The target was an ArnR1-like winged helix-turn-helix domain-containing protein from Sulfolobaceae.

Target sequence: MRISFNKRKRTEYQIMFQILDALSKGPLPKTKLMYKADLTYVVSEKYLPYLQNIGAIKKDKELYYITEKGYEIRNLLETYIRKAEEIKKVLEELKRTIKMKSGDEGVKIKKENKVIKSDR

Starting binder sequence: MNSILQELEAILLYALAFFRRMRARLARAMGRDNGEPFGDDDDDDEEFAEMMELILELLPELRRNN

A model of the two together, with the target as the first chain:
Amino acid sequence: MRISFNKRKRTEYQIMFQILDALSKGPLPKTKLMYKADLTYVVSEKYLPYLQNIGAIKKDKELYYITEKGYEIRNLLETYIRKAEEIKKVLEELKRTIKMKSGDEGVKIKKENKVIKSDR
Amino acid sequence: MNSILQELEAILLYALAFFRRMRARLARAMGRDNGEPFGDDDDDDEEFAEMMELILELLPELRRNN
């Protein structure tokens, strides 16, 4: 289920995508990268070393660069995040439709199908 | 089977293949290709597991509702 208190909370994949996407537009110093990818200090200390360790980015002097592997991961992340959200919405709607038809034996009247179901 | 149920089944099979393929490619690219979740943050792994469960739940339900 989605987190209702912090609708801006990003998943790990979203954070990594934003870092790689920012660097895909050109190398950046750490402060500009943090601004463009909306990183706090804590998040940057977790993900920048991780992305360096797997070879997705590299740091030379004061600039961060995306690598060829970083482009590959960025593209996979973009596709996954976008299509997964689209699929999730379709699946959730389909589940609601099928659950109403197959598992409903409610006590109260409804228009076209029983909508209110309690504990059962 | 009617054509609406066939189209819905095709969507579910596409979704199953998409999630399996993309998660494997991401895991491989990130050095996690043994299928184990990355250590201390599993929000993406949990979402993936939920989507797999949902797809596998819906496939037989479509058959029952033909």
């Amino acid at each position: 289920m989605r987190i209702s208190f912090n609708k801006r909370k990003r998943t790990e994949y979203q954070i990594m995508f934003q870092i790689l996407d920012a660097l895909s537009k050109g190398p950046l110093p750490k402060t500009k990268l943090m601004y463009k990818a909306d990183l706090t200090y804590v998040v940057s200390e977790k993900y920048l070393p991780y992305l360096q360790n797997i070879g997705a980015i590299k740091k030379d002097k004061e600039l961060y660069y995306i690598t060829e592997k970083g482009y590959e991961i960025r593209n996979l992340l973009e596709t996954y995040i976008r299509k997964a959200e689209e699929i999730k919405k379709v699946l959730e709607e389909l589940k609601r439709t099928i659950k109403m038809k197959s598992g409903d034996e409610g006590v109260k009247i409804k228009k076209e199908n029983k909508v209110i179901k309690s504990d059962r | 089977m009617n054509s609406i149920l066939q189209e819905l089944e095709a969507i579910l099979l596409y979704a199953l293949a998409f999630f399996r393929r993309m998660r494997a490619r991401l895991a491989r690219a990130m050095g996690r290709d043994n299928g184990e979740p990355f250590g201390d943050d599993d929000d993406d792994d949990e979402e993936f597991a939920e989507m797999m469960e949902l797809i596998l739940e819906l496939l037989p339900e479509l058959r029952r509702n033909n």

None of these binders was made or assayed, and all structures and outcomes were computed.

The first variant combined Ala29→Pro and Glu47→Arg, and it greatly underperformed the starting design, the initial reference, in silico. No reliable complex emerged. In the binder's first helix, Ala29 had rested against target Ile73 and made a backbone hydrogen bond to Lys69, an arrangement that proline could distort. In the second helix, Glu47 had grazed target Lys88, whose positive charge might repel arginine.

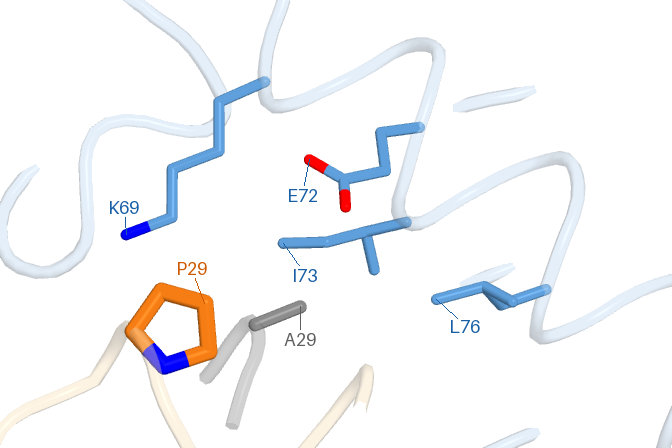
Ala29→Pro, laid onto the reference pose near target Lys69, Ile73 and Leu76, with the old side chain gray, the new one orange and target residues blue. Only one of the repeated predictions is pictured each time, with dashes for its possible hydrogen bonds; the text counts only contacts that most of the models share.

Leu12→Ile, Phe19→Leu and Arg23→Tyr together were predicted to be severely damaging, leaving the binder's placement uncertain. In the reference, Leu12 met target Leu94, Phe19 covered Tyr80, Ala84 and Ile87, and Arg23 lay against Tyr13 and Tyr80, hydrogen-bonding to the former. A rigid tyrosine might not reproduce arginine's flexible reach, though no change was tested alone.

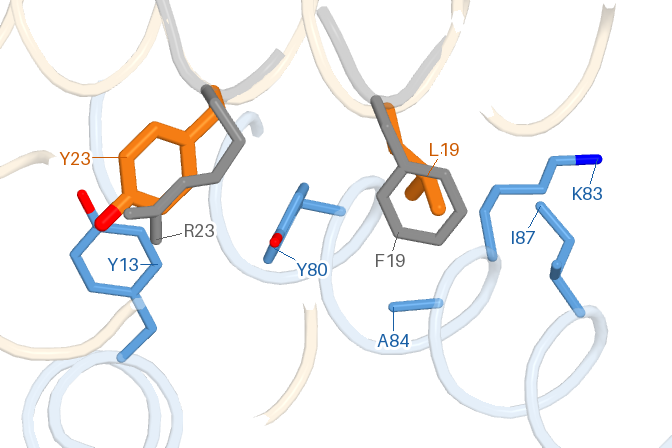
Phe19→Leu and Arg23→Tyr beside target Tyr13, Tyr80, Ala84 and Ile87.

Combining Phe19→Leu, Arg23→Phe and Arg32→Leu was expected to hurt badly, and no dependable binding mode was found. Phenylalanine could not make Arg23's hydrogen bond to target Tyr13. In the binder's loop, leucine could replace neither Arg32's salt bridge to target Glu12 nor its hydrogen bond to Tyr50. These polar losses offered a possible explanation.

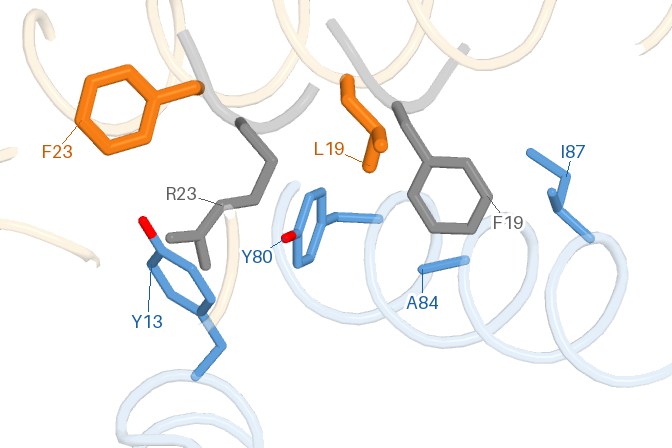
Phe19→Leu and Arg23→Phe with target Tyr13, Tyr80, Ala84 and Ile87.

A variant with Leu26→Phe, Arg32→Glu and Glu57→Phe underperformed by a wide margin in silico and could not be placed reliably. Leu26 had nestled among target Tyr13, Leu76, Leu77 and Tyr80, where a ring might have been too bulky. Glu32 brought a negative charge to a position that had paired with target Glu12, while Glu57 had only brushed Lys95.

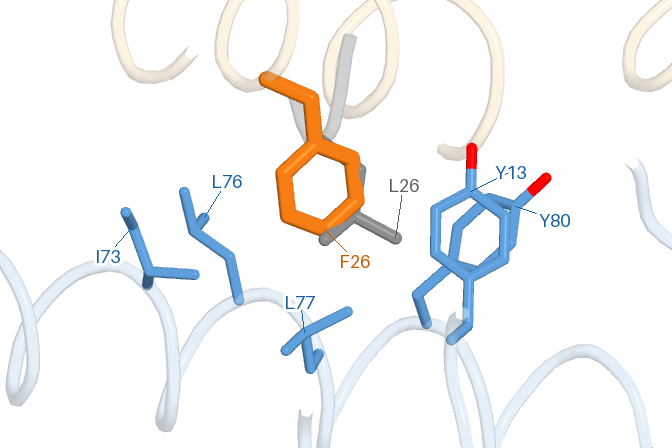
Leu26→Phe among target Tyr13, Leu76, Leu77 and Tyr80.

Arg23→Asn with Ile55→Val was predicted to be damaging. Asn23 still hydrogen-bonded to target Tyr13 but no longer lay against the rings of Tyr13 and Tyr80, and Val55 lost isoleucine's contact with Leu91. The binder shifted, giving up the Arg32 salt bridge and the contacts of Phe18 with target Ile87 and Phe38 with target Glu12. Preserving a hydrogen bond apparently did not compensate for shortening two side chains.

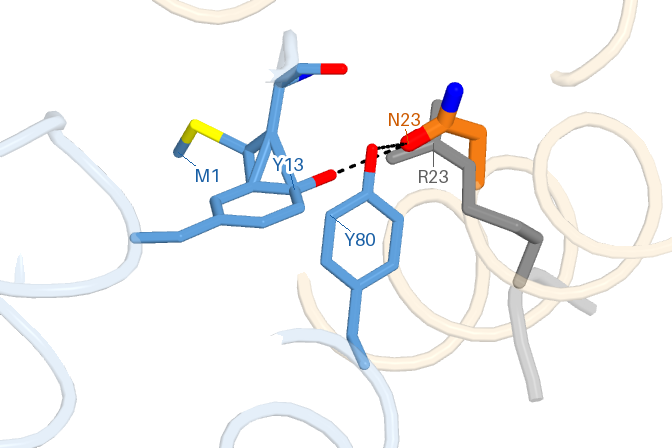
Arg23→Asn near target Tyr13 and Tyr80.

The variant carrying Leu12→Ile, Phe19→Tyr and Arg25→Leu underperformed in silico. Ile12 retained target Leu94, and Tyr19 kept phenylalanine's partners while adding a hydrogen bond to the backbone of Ala84. Leu25, however, scarcely reached target Leu76, which arginine had leaned on. That loss, or the cost of placing a hydroxyl on a nonpolar patch, may have outweighed the new bond.

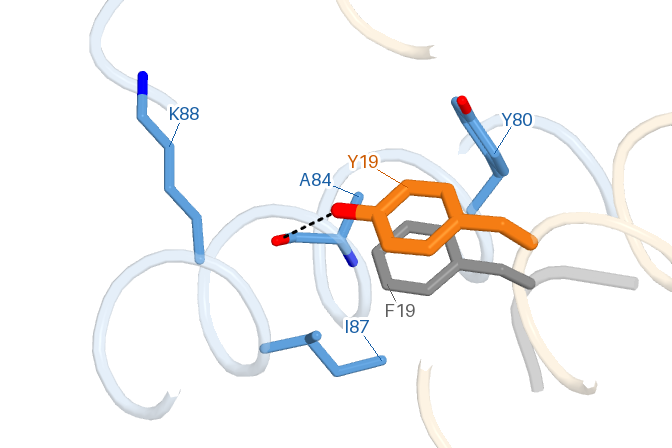
Phe19→Tyr beside target Tyr80, Ala84 and Ile87.

Ala15→Ser, Phe19→Tyr and Ala29→Arg were expected to hurt greatly, and the complex became too uncertain to interpret. The two alanines had sat against target Ile87 and Ile73, respectively. Serine and tyrosine both added hydroxyls near Ile87, while arginine brought bulk and positive charge close to target Lys69, so several mismatches were possible.

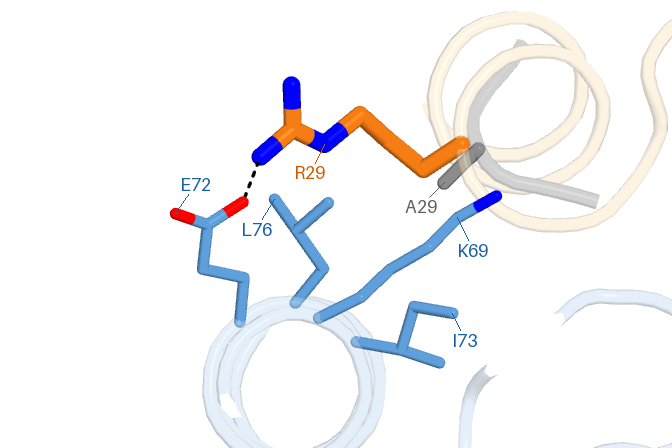
Ala29→Arg near target Lys69, Glu72 and Ile73.

Together, Phe19→Tyr, Leu26→Phe and Asp44→Glu were predicted to be highly damaging, with no trustworthy complex. Besides enlarging two residues that met target Tyr80, this variant lengthened Asp44, which had hydrogen-bonded to target Thr11 and the backbone of Glu12 and Tyr13. Such bonds depend on precise geometry, and one extra methylene could have misplaced the carboxylate.

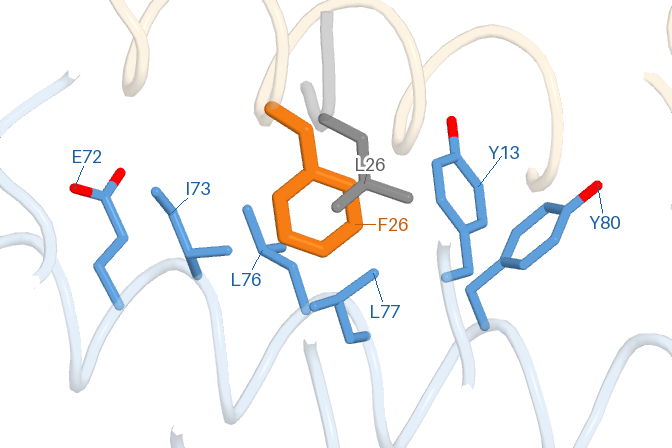
Leu26→Phe, laid onto the reference pose among target Tyr13, Leu76, Leu77 and Tyr80.

With Arg25→Val, Arg32→Leu and Glu57→Asp, the binder heavily underperformed in silico and lacked a well-defined position. Valine, short and a poor helix former, may have missed Arg25's partner, target Leu76. Leucine again removed the group that bonded to target Glu12 and Tyr50, whereas Asp57 shortened a residue with only marginal contact.

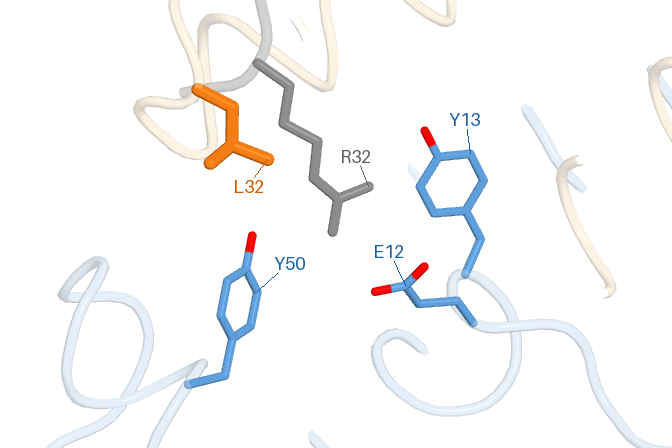
Arg32→Leu near target Glu12 and Tyr50.

Met30→Phe, Asp40→Pro and Leu54→Ile were predicted to be tolerated, with no clear gain, so the reference stayed. Phe30 met the same target residues as methionine: Tyr13, Met16, Ile54, Ile73 and Leu77. In the loop, Pro40 exchanged a faint contact with target Lys46 for contacts with Glu12 and Tyr50. The binder's Ile54 lost hold of Leu91 and Lys95, and Arg32 lost both polar bonds, so gains and losses may have canceled.

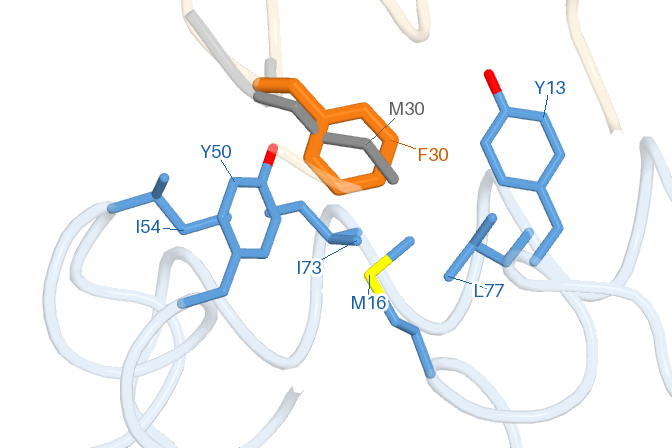
Met30→Phe among target Tyr13, Met16, Ile54, Ile73 and Leu77.

Introducing Met22→Leu, Arg25→Trp and Glu50→Val was expected to hurt severely, and no credible complex resulted. Met22 had stretched across target Leu76, Thr79 and Tyr80, with Arg25 also on Leu76. Branched leucine and bulky tryptophan may have fitted this shared surface poorly. Glu50 had no persistent partner, although valine could have destabilized the binder's second helix.

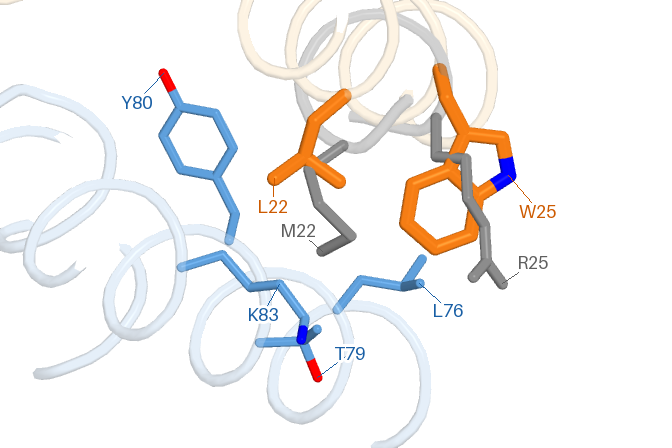
Met22→Leu and Arg25→Trp near target Leu76, Thr79 and Tyr80.

The combination of Leu8→Ala, Arg23→Leu and Leu54→Phe was predicted to be strongly damaging, leaving the binding mode unresolved. Alanine offered less reach toward target Leu94, leucine could not hydrogen-bond to Tyr13, and phenylalanine put a ring where Leu54 had met target Leu91 and Lys95. Their separate effects remained unknown.

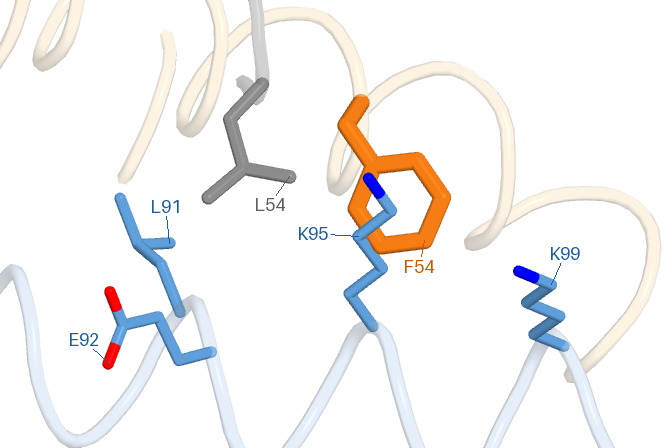
Leu54→Phe, laid onto the reference pose beside target Leu91 and Lys95.

Phe19→Leu paired with Leu26→Ile outperformed the reference in silico and replaced it. Leu19 kept target Tyr80 and Ile87 but released Ala84, which the binder's Met51 now contacted. Ile26 retained all four of leucine's partners. The Arg32 salt bridge disappeared, so the contacts did not readily explain the gain, though a better nonpolar fit was plausible. Leu19 evidently was not harmful in every context, which cast suspicion on its earlier companion changes.

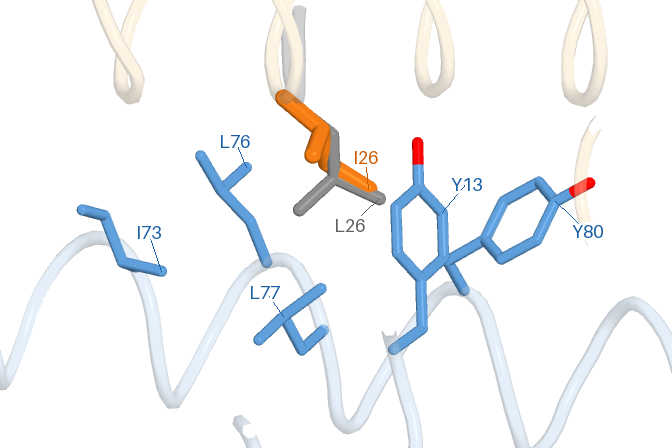
Leu26→Ile among target Tyr13, Leu76, Leu77 and Tyr80.

Added to this reference, Leu8→Lys, Gly39→Val and Glu53→Arg were predicted to be advantageous and were carried forward. Leu8 had by now only skimmed target Leu94, whereas Lys8 lay against it, presumably through its hydrocarbon stem. Positions 39 and 53 made no lasting target contact before or after. Elsewhere, the Arg32 salt bridge returned, Leu58 gained target Lys95 and Leu62 gained target Ile98, suggesting a partly indirect benefit.

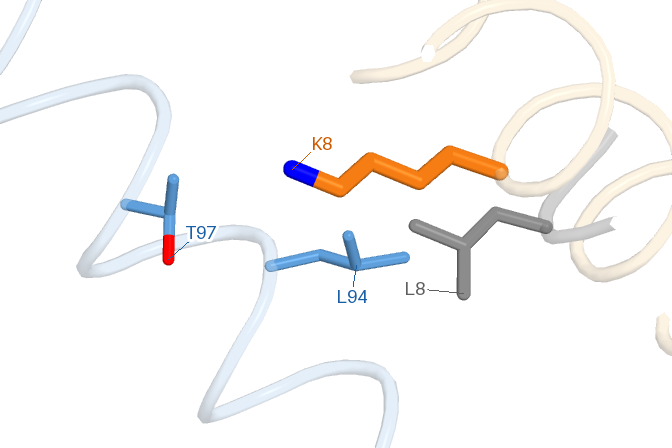
Leu8→Lys near target Leu94 and Thr97.

Leu12→Lys, Met22→Tyr and Ala29→Leu were expected to hurt substantially, and the binder could not be positioned with certainty. Lysine introduced charge at Leu12's contact with target Leu94, and tyrosine replaced a flexible chain lying across Leu76, Thr79 and Tyr80. Leucine may have crowded target Ile73, consistent with the poor predictions for other variants that replaced Ala29.

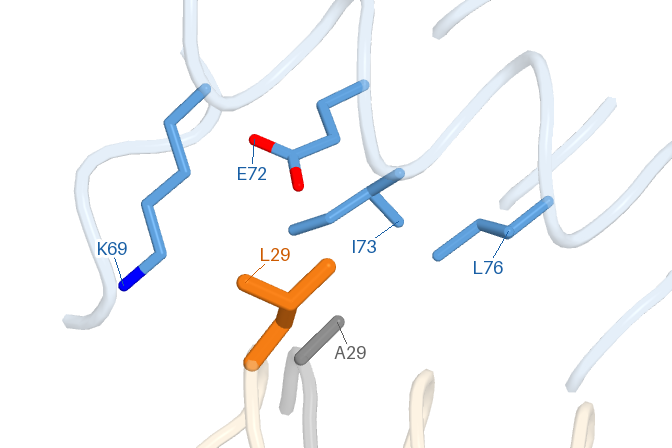
Ala29→Leu near target Lys69, Ile73 and Leu76.

A variant bearing Ile11→Gly and Arg25→Tyr underperformed in silico. Glycine removed a slight contact with target Val90 and may have loosened the first helix, while Tyr25 only grazed Leu76. Along that helix, Leu12 traded target Leu94 for Val90, Leu19 gained Lys83 and Ala84, and Phe18 lost Tyr80 and Ile87. The new contacts apparently did not make up for those lost.

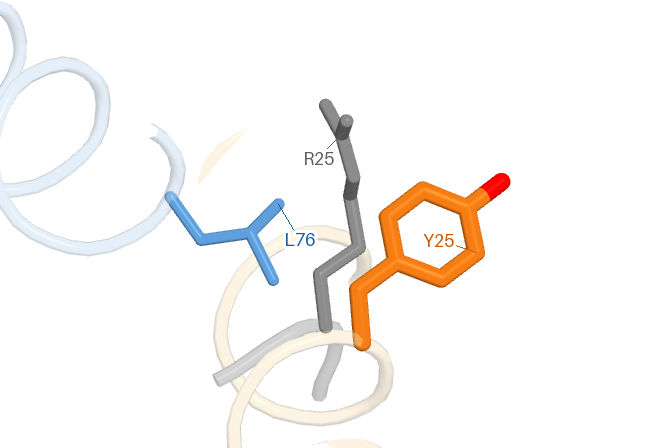
Arg25→Tyr beside target Leu76.

Met30→Leu, Phe38→Ala and Asn65→Gln together outperformed the reference in silico and were kept. Leu30 held target Met16 and Ile73 but relinquished Ile54 and Leu77. Phe38 had no stable contact by this stage, and Ala38 lightly touched target Glu12. The longer Gln65 made a hydrogen bond to the backbone of target Ile98 that asparagine had not. The binder's Val39 now met target Lys46 and Tyr47 and made a backbone hydrogen bond to Glu12, perhaps because removing the neighboring ring let the loop settle.

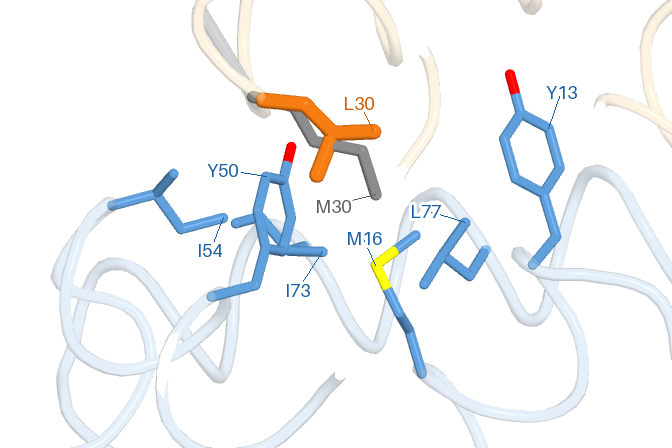
Met30→Leu near target Met16, Ile54, Ile73 and Leu77.

This last variant was the best overall and far outperformed the starting design in silico, with a confidently modelled interface. It carried Leu8→Lys, Phe19→Leu, Leu26→Ile, Met30→Leu, Phe38→Ala, Gly39→Val, Glu53→Arg and Asn65→Gln.

Final binder sequence: MNSILQEKEAILLYALAFLRRMRARIARALGRDNGEPAVDDDDDDEEFAEMMRLILELLPELRRQN

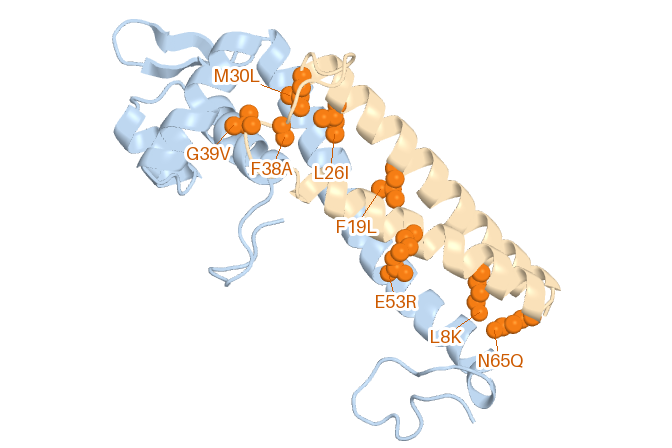
The final complex, with the target pale blue, the binder pale orange and side chains that differ from the start as orange spheres.

The predictions favored two binder helices covering the target's largely nonpolar stretch from Ile73 to Ile98. On the first, Phe18, Leu19, flexible Met22 and Ile26 gathered around target Tyr80, flanked by small alanines at 15 and 29, Leu30 against Met16 and Ile73, and Lys8 and Leu12 against Leu94. Long arginines suited position 23, against target Tyr13 and Tyr80, and position 25, against Leu76. On the second helix, nonpolar Met51, Leu54, Ile55, Leu58 and Leu62 covered the target from Leu91 to Ile98, with Gln65 bonding at the far end.

At the polar margins, the predictions favored binder Asp44 at target Thr11 and the adjoining backbone, with Arg32 and the Val39 backbone facing Glu12. Binder Asp40, Asp41, Glu47 and Glu57 paired with target Lys46, Lys9, Lys88 and Lys99, respectively. Because changes always came in groups, the warnings were tentative: the predictions argued against replacing Arg23, Arg25, Arg32 or Met22, enlarging Ala29, placing tyrosine at 19 or phenylalanine at 26, and putting proline or glycine into the first helix.